Changing an antibody Fv against a DUF397 domain-containing protein

The surface this antibody covers on its target, a DUF397 domain-containing protein, is almost all loop. Its main stretch runs from a threonine, a lysine and a proline through a pair of aspartates to a few alanines and glycines, with a glutamate on a strand nearby.

Target: MHHPIRNGIPSRNLGARGWTKPWSDDAGGACVEVKKLADGRVAVRQSTDPDGPALVFTPHEMTSFVTGVKAGDADFLL

Starting antibody: VH: QVQLLESGAELARPGASVKLSCKASGYTFDDDWAQWVRQRPGQGLEWIGAIYLLFGTVRYSQKFKGKATLTADTSSSTASMQLSSLASEDSAVYYCARNHDDRRYWGQGTSVTVSS VL: DIQMTQSPSSLSASLGGKVTITCKANQDIRNLLAWYQHKPGKGPRLLIYYASTLQSGISSRFSGSGSGRDYSFSISNLEPEDAATYYCLQTLKKVRTFGGGTKLEIK

Backbone model:
């Protein structure tokens, strides 16, 4: 690994394993993929661009986001 | 080319159980919902349930709760469905579906016949 | 579970013609709807997803439209191989639901 893990890192630099998309639309497949990193941070990418850039979030950011989504606070995106 | 290897046709008596399997070949799947659908003679397609292979998370149609049990073996990329307490209305062709690289693959179907 | 009402249950049409099939959901499904073709002895075949997006490798003679609860599927310039049963499938909920199907015969 030649690069520190930072926001916008090419997804190929995070490895091919560990990317998941359990919420994907099984009819067409395109969706958001996530990977939990060894340091507890979470990388996010678009499944149709698996070698493209990933956004990297802290555990606190992901906890707040997932908790808010579960509470319906993100429904305005729909 | 991804291929689905389905278990063979089943002949069963009322009250018995059968286990159908659906193995993906050509690639190792670790991020994959396997889904099960059936068609009874003269009827439309019925969605039964799905399992996410990596976590073992299951979802069932209300009609098939207690009838179908879904399991998965990630090491062999195999999804399985056990049908319990078989009755004549469970005679159907059963299909599995798997995903790889944002494509959906369907099996050819496995016939289950329940007769006295 | 979400209910899908598909109509008609069957129809017959001539080569080169056009047919339209409809599905109605009992709630807003936000365009998360697919259309499948099913022929005897074969697995189902995905034609359209996200209400109107054509699956890769599928002829542009197939089309889909709609929003909310109401969706339509059309086949133009009918060919003999279009004889099949067609199904809508809601994909909003992980527990999927098929419409009742439409059997298409080509005269």
């Amino acid at each position: 690994m030649h690069h520190p893990i930072r926001n916008g890192i090419p997804s190929r630099n995070l490895g091919a394993r560990g990317w998941t998309k359990p919420w994907s639309d099984d009819a067409g497949g395109a969706c958001v993929e996530v990977k939990k990193l060894a340091d507890g941070r979470v990388a996010v990418r678009q499944s149709t661009d698996p070698d493209g850039p990933a956004l990297v979030f802290t555990p606190h950011e992901m906890t707040s986001f997932v908790t808010g989504v579960k509470a319906g606070d993100a429904d305005f995106l729909l | 080319q991804v291929q689905l290897l389905e278990s063979g046709a089943e002949l069963a008596r009322p009250g018995a159980s059968v286990k159908l399997s659906c193995k993906a070949s050509g690639y190792t799947f670790d991020d994959d919902w396997a889904q099960w659908v059936r068609q009874r003679p003269g009827q439309g397609l019925e969605w039964i349930g799905a399992i996410y292979l990596l976590f073992g998370t299951v979802r069932y149609s209300q009609k098939f709760k207690g009838k179908a049990t879904l399991t998965a073996d990630t090491s062999s990329s195999t999804a399985s469905m056990q049908l319990s307490s078989l009755a004549s209305e469970d005679s159907a062709v059963y299909y599995c579906a798997r995903n790889h690289d944002d494509r959906r693959y369907w099996g050819q179907g496995t016939s289950v016949t329940v007769s006295s | 579970d979400i209910q899908m009402t598909q109509s008609p249950s069957s129809l017959s049409a001539s080569l080169g013609g056009k047919v339209t099939i409809t599905c109605k959901a009992n709630q807003d499904i936000r365009n998360l709807l697919a259309w499948y073709q099913h022929k005897p002895g074969k697995g189902p075949r995905l034609l359209i997803y996200y209400a109107s997006t054509l699956q890769s490798g599928i002829s542009s003679r197939f089309s889909g439209s709609g929003s909310g609860r109401d969706y339509s599927f059309s086949i133009s310039n009918l060919e003999p191989e279009d004889a099949a049963t067609y199904y809508c499938l809601q994909t909003l909920k992980k527990v999927r639901t098929f419409g009742g199907g439409t059997k298409l015969e080509i005269k």

Antibody residues are marked HC for the heavy chain or LC for the light chain, and unmarked residues belong to the target. Numbering is sequential along each chain. Each mutant is built on and compared with the template, meaning the best design so far. All structures and binding effects here are computed estimates that experiments would have to confirm.

1. Would ordering HC D31N/LC R96K give me a better binder than I have now? Yes, a better one is predicted. In CDR-H1, asparagine gives up a backbone hydrogen bond to K21 but removes a negative charge beside the target's E33. In CDR-L3, the salt bridge from LC 96 moves from D26 to D25. Elsewhere, HC Y52 gains a hydrogen bond to the K21 backbone, and HC R104 loses its salt bridge with D26. Either change could be responsible, and both enter the template.

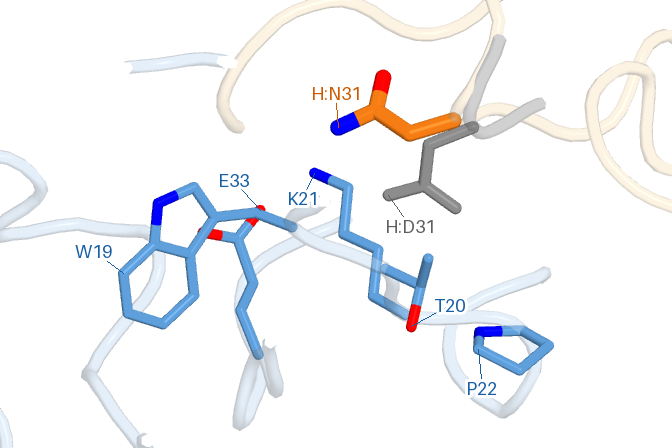
HC D31N is shown with target W19, T20, K21, P22 and E33, the old side chain in gray, the new in orange and the target's residues in blue. Here and below, any dashes link polar atoms that lie close in one sampled model; the text goes by what most predictions agree on, which may be fewer bonds.

2. Weaker or stronger: the binder with HC F55Y/HC D101T? Neither, by prediction. The tyrosine in CDR-H2 still rests against T20 and P22 and adds a hydrogen bond to T20. HC 101 in CDR-H3, previously without a stable contact, now grazes K21 and G29. The changes may both be neutral or may cancel, and the template stays.

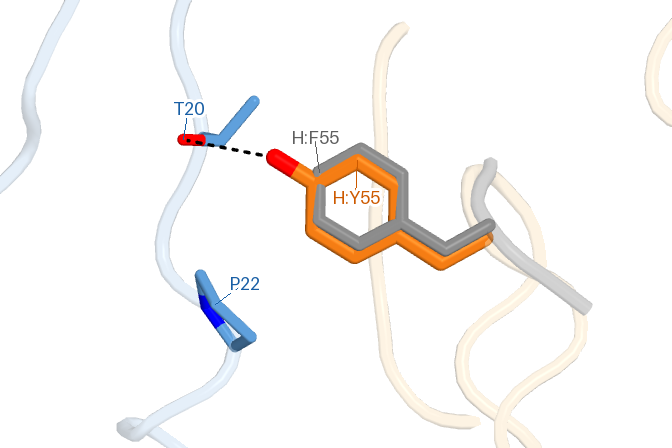
HC F55Y is shown beside target T20 and P22.

3. Would HC Y52D/LC L32Y disrupt binding to the target? Yes, predicted binding is severely disrupted. In the template, HC Y52 of CDR-H2 lies against K21 and P22 and hydrogen-bonds to the K21 backbone, while LC L32 of CDR-L1 only brushes D26. The mutant cannot be placed reliably, so its contacts are unknown. Losing the well-engaged tyrosine seems the likelier cause.

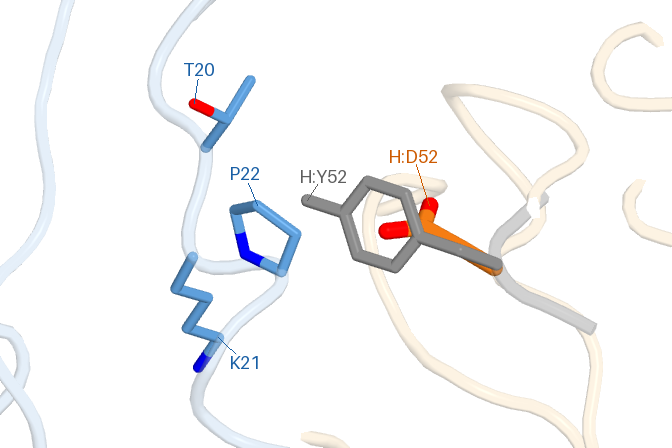
HC Y52D is overlaid on the template's pose, with target T20, K21 and P22.

4. Would HC Y52I give me a better binder? No, it is predicted to be far worse, again with no dependable placement on the target. Isoleucine is hydrophobic, but has neither a flat ring to lay against P22 nor a hydroxyl for the K21 backbone. Since this change stands alone, it suggests that the site needs more than a greasy side chain.

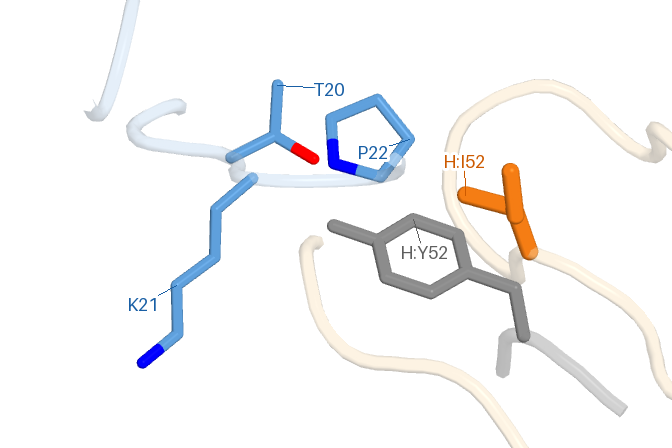
HC Y52I is shown with target T20, K21 and P22.

5. Weaker or stronger: the binder with LC Y49Q? Weaker, as modelled. This framework tyrosine sits against G28, whereas glutamine contacts A27 and hydrogen-bonds to its backbone. HC F55 also comes away from P22. A broad ring may cover the target's small residues better than a flexible amide, even one that adds a hydrogen bond.

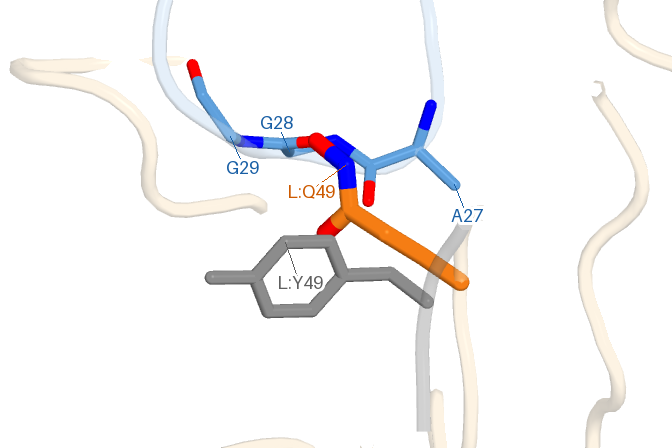
LC Y49Q is shown beside target A27, G28 and G29.

6. Would HC Y52S/HC R104P disrupt binding? Yes, the expected loss is large, and no trustworthy complex emerges. Serine is probably too short to replace the tyrosine at K21 and P22. In CDR-H3, HC R104 touches A27 and hydrogen-bonds to the backbone of D25 and D26, whereas proline has no hydrogen to donate and restricts the loop. Both changes could do harm.

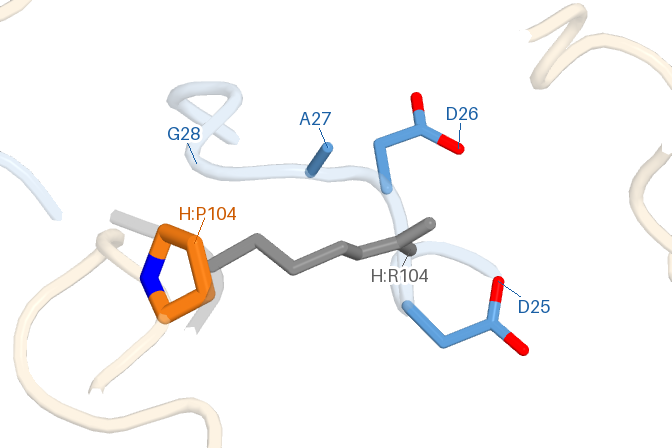
HC R104P is shown with target D25, D26, A27 and G28.

7. Would ordering HC N31Q/HC F55S improve on the template? No, the prediction is a worse binder. The longer glutamine turns a faint contact with W19 into packing and a backbone hydrogen bond. Serine, however, abandons the contacts of HC F55 with T20 and P22, and HC Y52 stops packing against K21. The lost aromatic cover plausibly outweighs the gain.

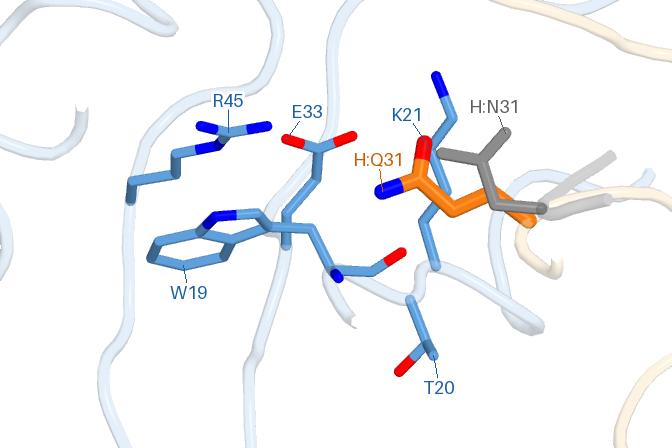
HC N31Q is shown among target W19, T20, K21, E33 and R45.

8. Weaker or stronger: the binder with HC D102E/LC A34S/LC K96Y? Neither, as computed. HC 102 in CDR-H3 goes from skimming G29 to resting on it, and the antibody shifts. LC S34 in CDR-L1 hydrogen-bonds to D26, and LC Y96 exchanges the lysine's D25 salt bridge for packing and a backbone hydrogen bond at D26. Other residues also gain contacts with D26 or lose them with D25. The trade appears even, so the template stays.

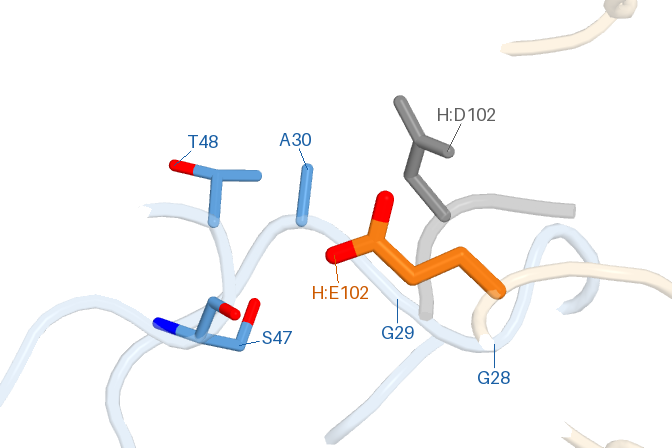
HC D102E is shown with target G28, G29, A30, S47 and T48.

9. Would HC D101T alone disrupt binding? No, it enhances predicted binding and joins the template. The aspartate has no lasting contact, while threonine lightly meets G28 and G29, and LC Y49 gains contact with A27. These small differences explain little, though shedding an unpaired charge near an acidic loop may help. The result also implies that HC F55Y offsets this benefit in mutant 2.

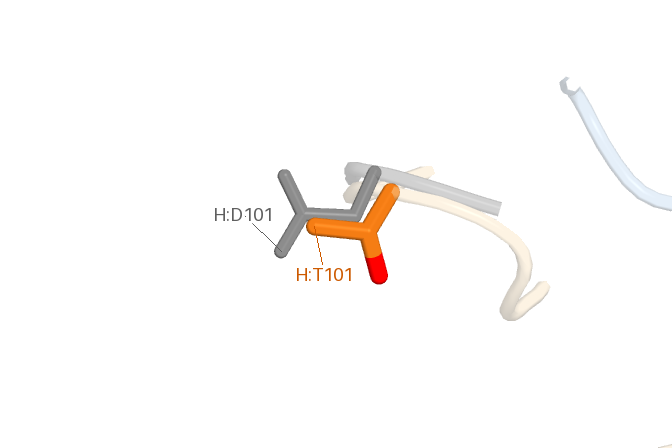
HC D101T is shown with no target residue near enough to draw.

10. Would HC N31D/HC R104Q give me a better binder than I have now? No, a worse one is expected. Aspartate puts a negative charge back beside E33. Glutamine loses the arginine's hydrogen bonds to the backbone of D25 and D26 and only grazes A27. Both changes make the antibody more negative opposite acidic residues, a plausible cost that cannot be divided between them.

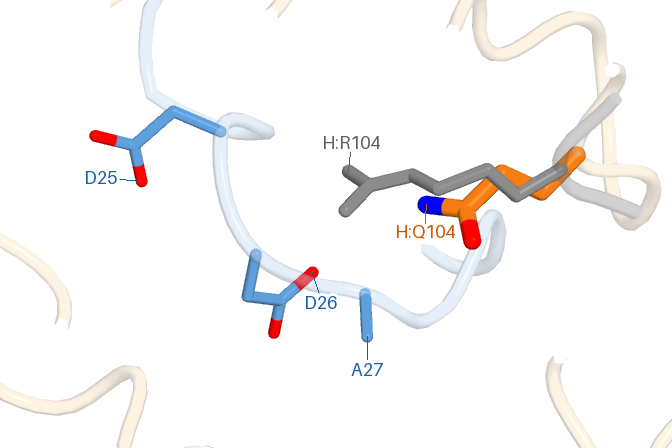
HC R104Q is shown beside target D25, D26 and A27.

11. Weaker or stronger: the binder with LC Y49R/LC K96L? Much weaker, by prediction. Arginine keeps the tyrosine's contact with A27 but not with G28, and leucine lies against D26 with no salt bridge to D25. Mutant 8 tolerates losing that bridge, perhaps because it gains polar contacts with D26 that are absent here. Mutant 5 suggests that removing LC Y49 also contributes.

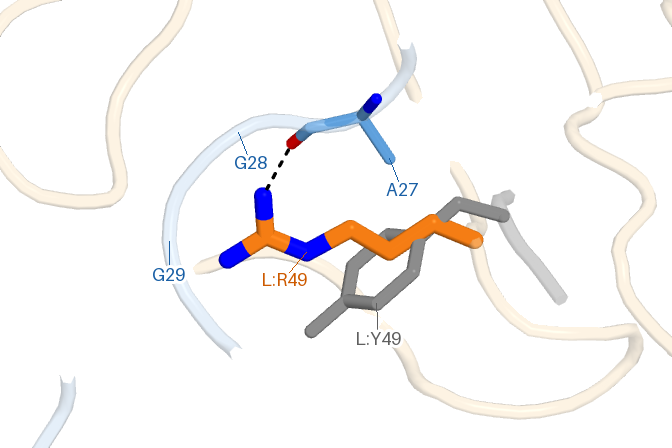
LC Y49R is shown with target A27, G28 and G29.

12. Would HC F55Y/HC R59D disrupt binding? Yes, modelled binding weakens. Tyrosine covers T20 and P22 much as phenylalanine does. HC R59 in CDR-H2 has no regular partner, but an aspartate there sits near the target's D25. Repulsion is a reasonable explanation, although HC F55Y is already suspect from comparing mutants 2 and 9.

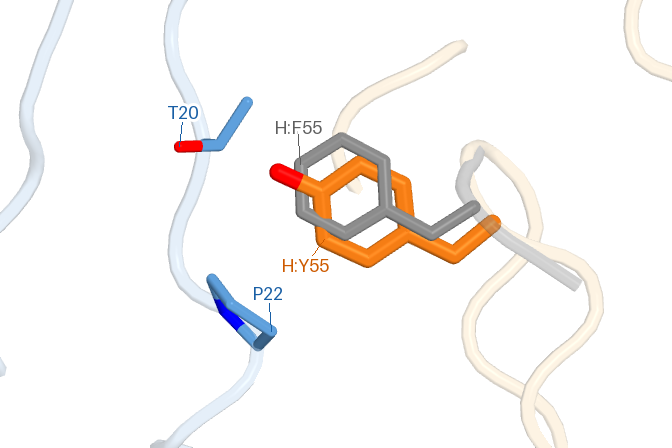
HC F55Y is shown next to target T20 and P22.

13. Would ordering HC Y52F get me a better binder? No, it is computed to be far worse. The ring still lies against K21 and P22, but the hydrogen bond to the K21 backbone disappears with the hydroxyl. New contacts from HC N31 to W19 and T20 do not compensate. As only the hydroxyl is removed, this is good evidence that its hydrogen bond matters.

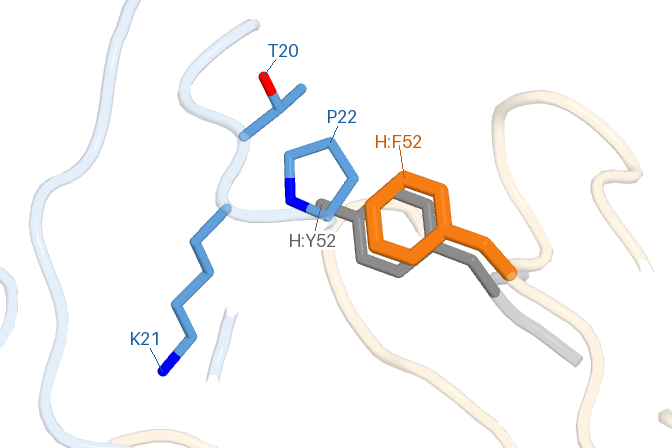
HC Y52F is shown with target T20, K21 and P22.

14. Weaker or stronger: the binder with HC D30L/HC R104K? Weaker, according to the prediction. HC 30 in CDR-H1 loses only a glancing contact with R17. Lysine keeps the charge at HC 104 but scarcely reaches D26, and the backbone hydrogen bonds to D25 and D26 vanish. Arginine's branched, hydrogen-donating tip may therefore offer something that charge alone does not.

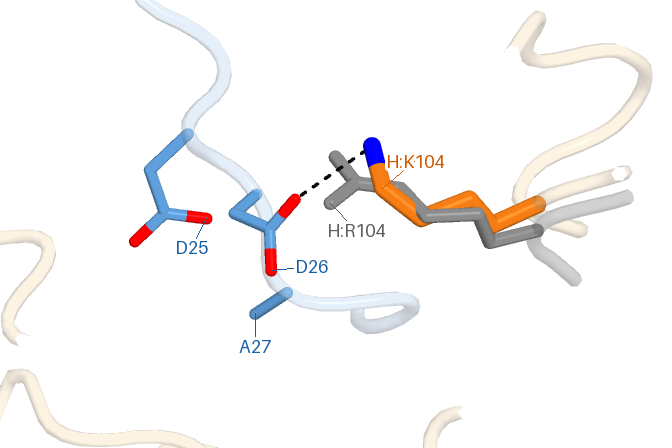
HC R104K is shown beside target D25, D26 and A27.

15. Would HC N31R/HC T101I/HC D102G disrupt binding? Yes, predicted binding falls. All three positions make only light contacts in the template. Arginine forms a salt bridge with E33 but also approaches the target's positive R45, isoleucine brushes T48, and glycine makes a backbone-to-backbone hydrogen bond with G28. Repulsion from R45 or a floppier CDR-H3 might outweigh the gains, but the contacts do not settle it.

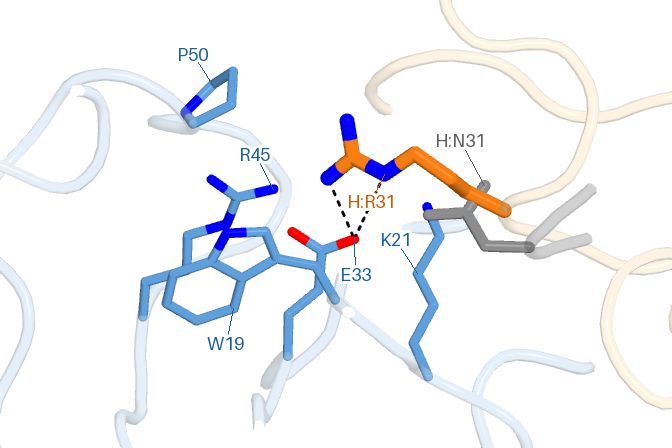
HC N31R is shown among target W19, K21, E33, R45 and P50.

16. Would HC R59N/HC T101I/LC A34S give me a better binder? Yes, a better one is predicted, and all three changes enter the template. Isoleucine packs against T48, where threonine only skims G28 and G29. LC 34 trades a faint contact with A27 for one with D26, HC 59 remains without a partner, and HC N31 gains a hydrogen bond to E33. The added packing is an appealing explanation, but no change is tested alone.

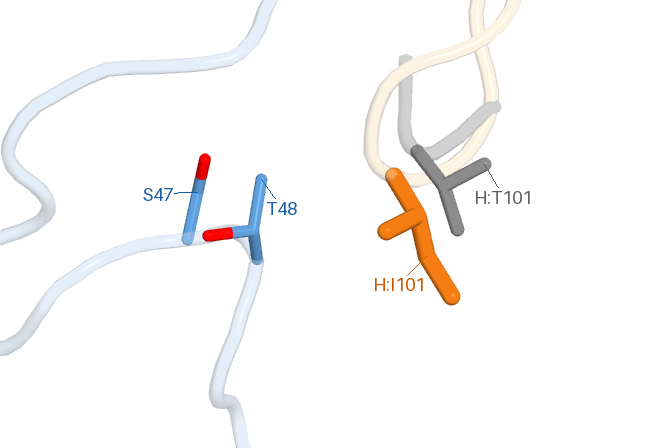
HC T101I is shown beside target S47 and T48.

17. Weaker or stronger: the binder with HC L54I/HC F55Y/LC R30H? Far weaker, as modelled. Both CDR-H2 positions stay against T20, but HC 55 loses P22. In CDR-L1, histidine fails to keep the arginine's contact with L78, and elsewhere HC I101 leaves T48. Packing lost at separate sites probably adds up.

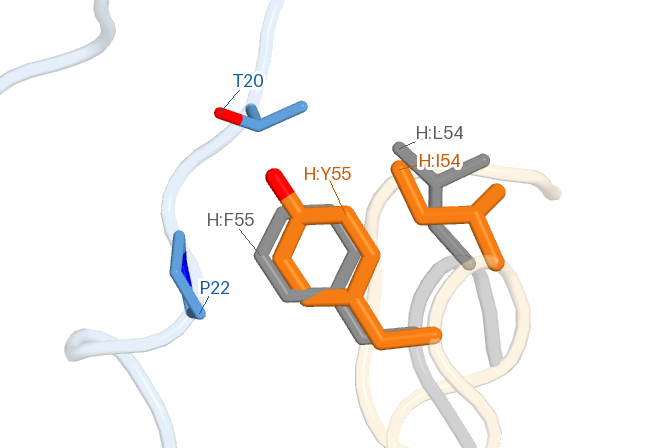
HC L54I/HC F55Y is shown with target T20 and P22.

18. Would HC N31D/HC Y52A/HC R104F disrupt binding? Yes, severely in the prediction, which yields no reliable arrangement of the complex. Aspartate puts a like charge where HC N31 hydrogen-bonds to E33, alanine removes the ring and hydroxyl that engage K21 and P22, and phenylalanine replaces the arginine lying against A27. Judging from mutants 4 and 13, losing HC Y52 could be enough.

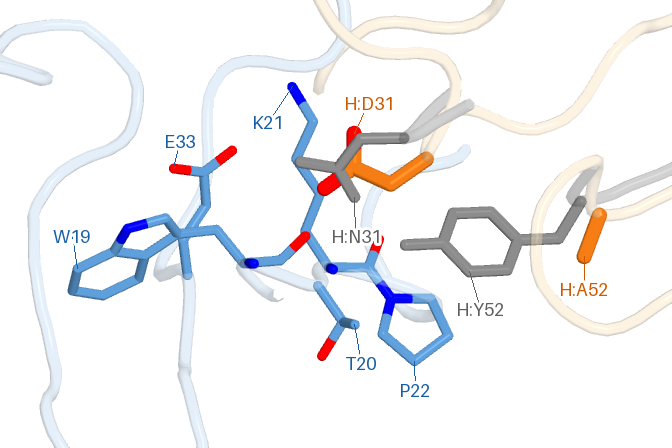
HC N31D/HC Y52A is shown with target W19, T20, K21, P22 and E33.

The best design overall is mutant 16, which carries HC D31N/HC R59N/HC D101I/LC A34S/LC R96K relative to the start. It is predicted to bind far better than the starting antibody, with moderate confidence in the modelled interface.

Its sequence: VH: QVQLLESGAELARPGASVKLSCKASGYTFDNDWAQWVRQRPGQGLEWIGAIYLLFGTVNYSQKFKGKATLTADTSSSTASMQLSSLASEDSAVYYCARNHIDRRYWGQGTSVTVSS VL: DIQMTQSPSSLSASLGGKVTITCKANQDIRNLLSWYQHKPGKGPRLLIYYASTLQSGISSRFSGSGSGRDYSFSISNLEPEDAATYYCLQTLKKVKTFGGGTKLEIK

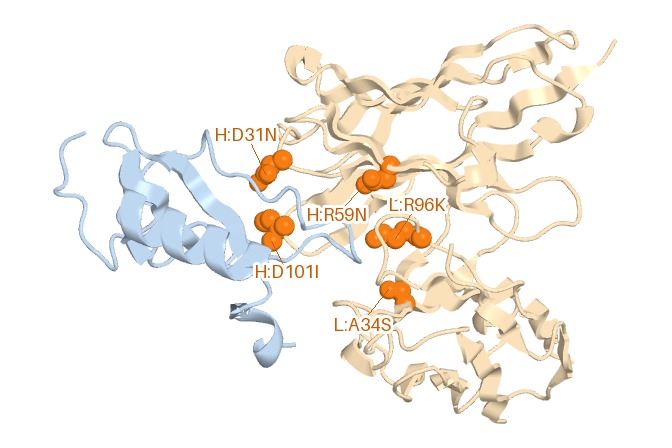
The whole final complex is shown with the target in pale blue, the antibody in pale orange and the side chains that differ from the start as orange spheres.

What does this target want from a binder? Above all, the predictions favor tyrosine at HC 52, with its ring against K21 and P22 and its hydroxyl bonded to the K21 backbone. Around it, they favor keeping HC W33, HC L54 and HC F55 as hydrophobic cover for T20 and P22. At A27 and G28, they prefer the ring of LC Y49 to glutamine.

The other preferences rest mostly on combined changes and are less certain. The predictions favor a short, neutral amide at HC 31 beside E33, lysine at LC 96 to pair with D25, and arginine at HC 104 along D25 to A27, a stretch that HC Q35 and LC T91 also hydrogen-bond to in the best design. At HC 101, threonine beats aspartate as a single change, and the best design uses isoleucine to reach T48. That design also keeps LC R30 against L78.

The predictions disfavor every tested replacement of HC Y52, even phenylalanine, and lean against acidic residues near E33 or D25 and against serine or tyrosine at HC 55. They also caution against trusting a new hydrogen bond or salt bridge by itself, since several mutants gain one and still fare worse.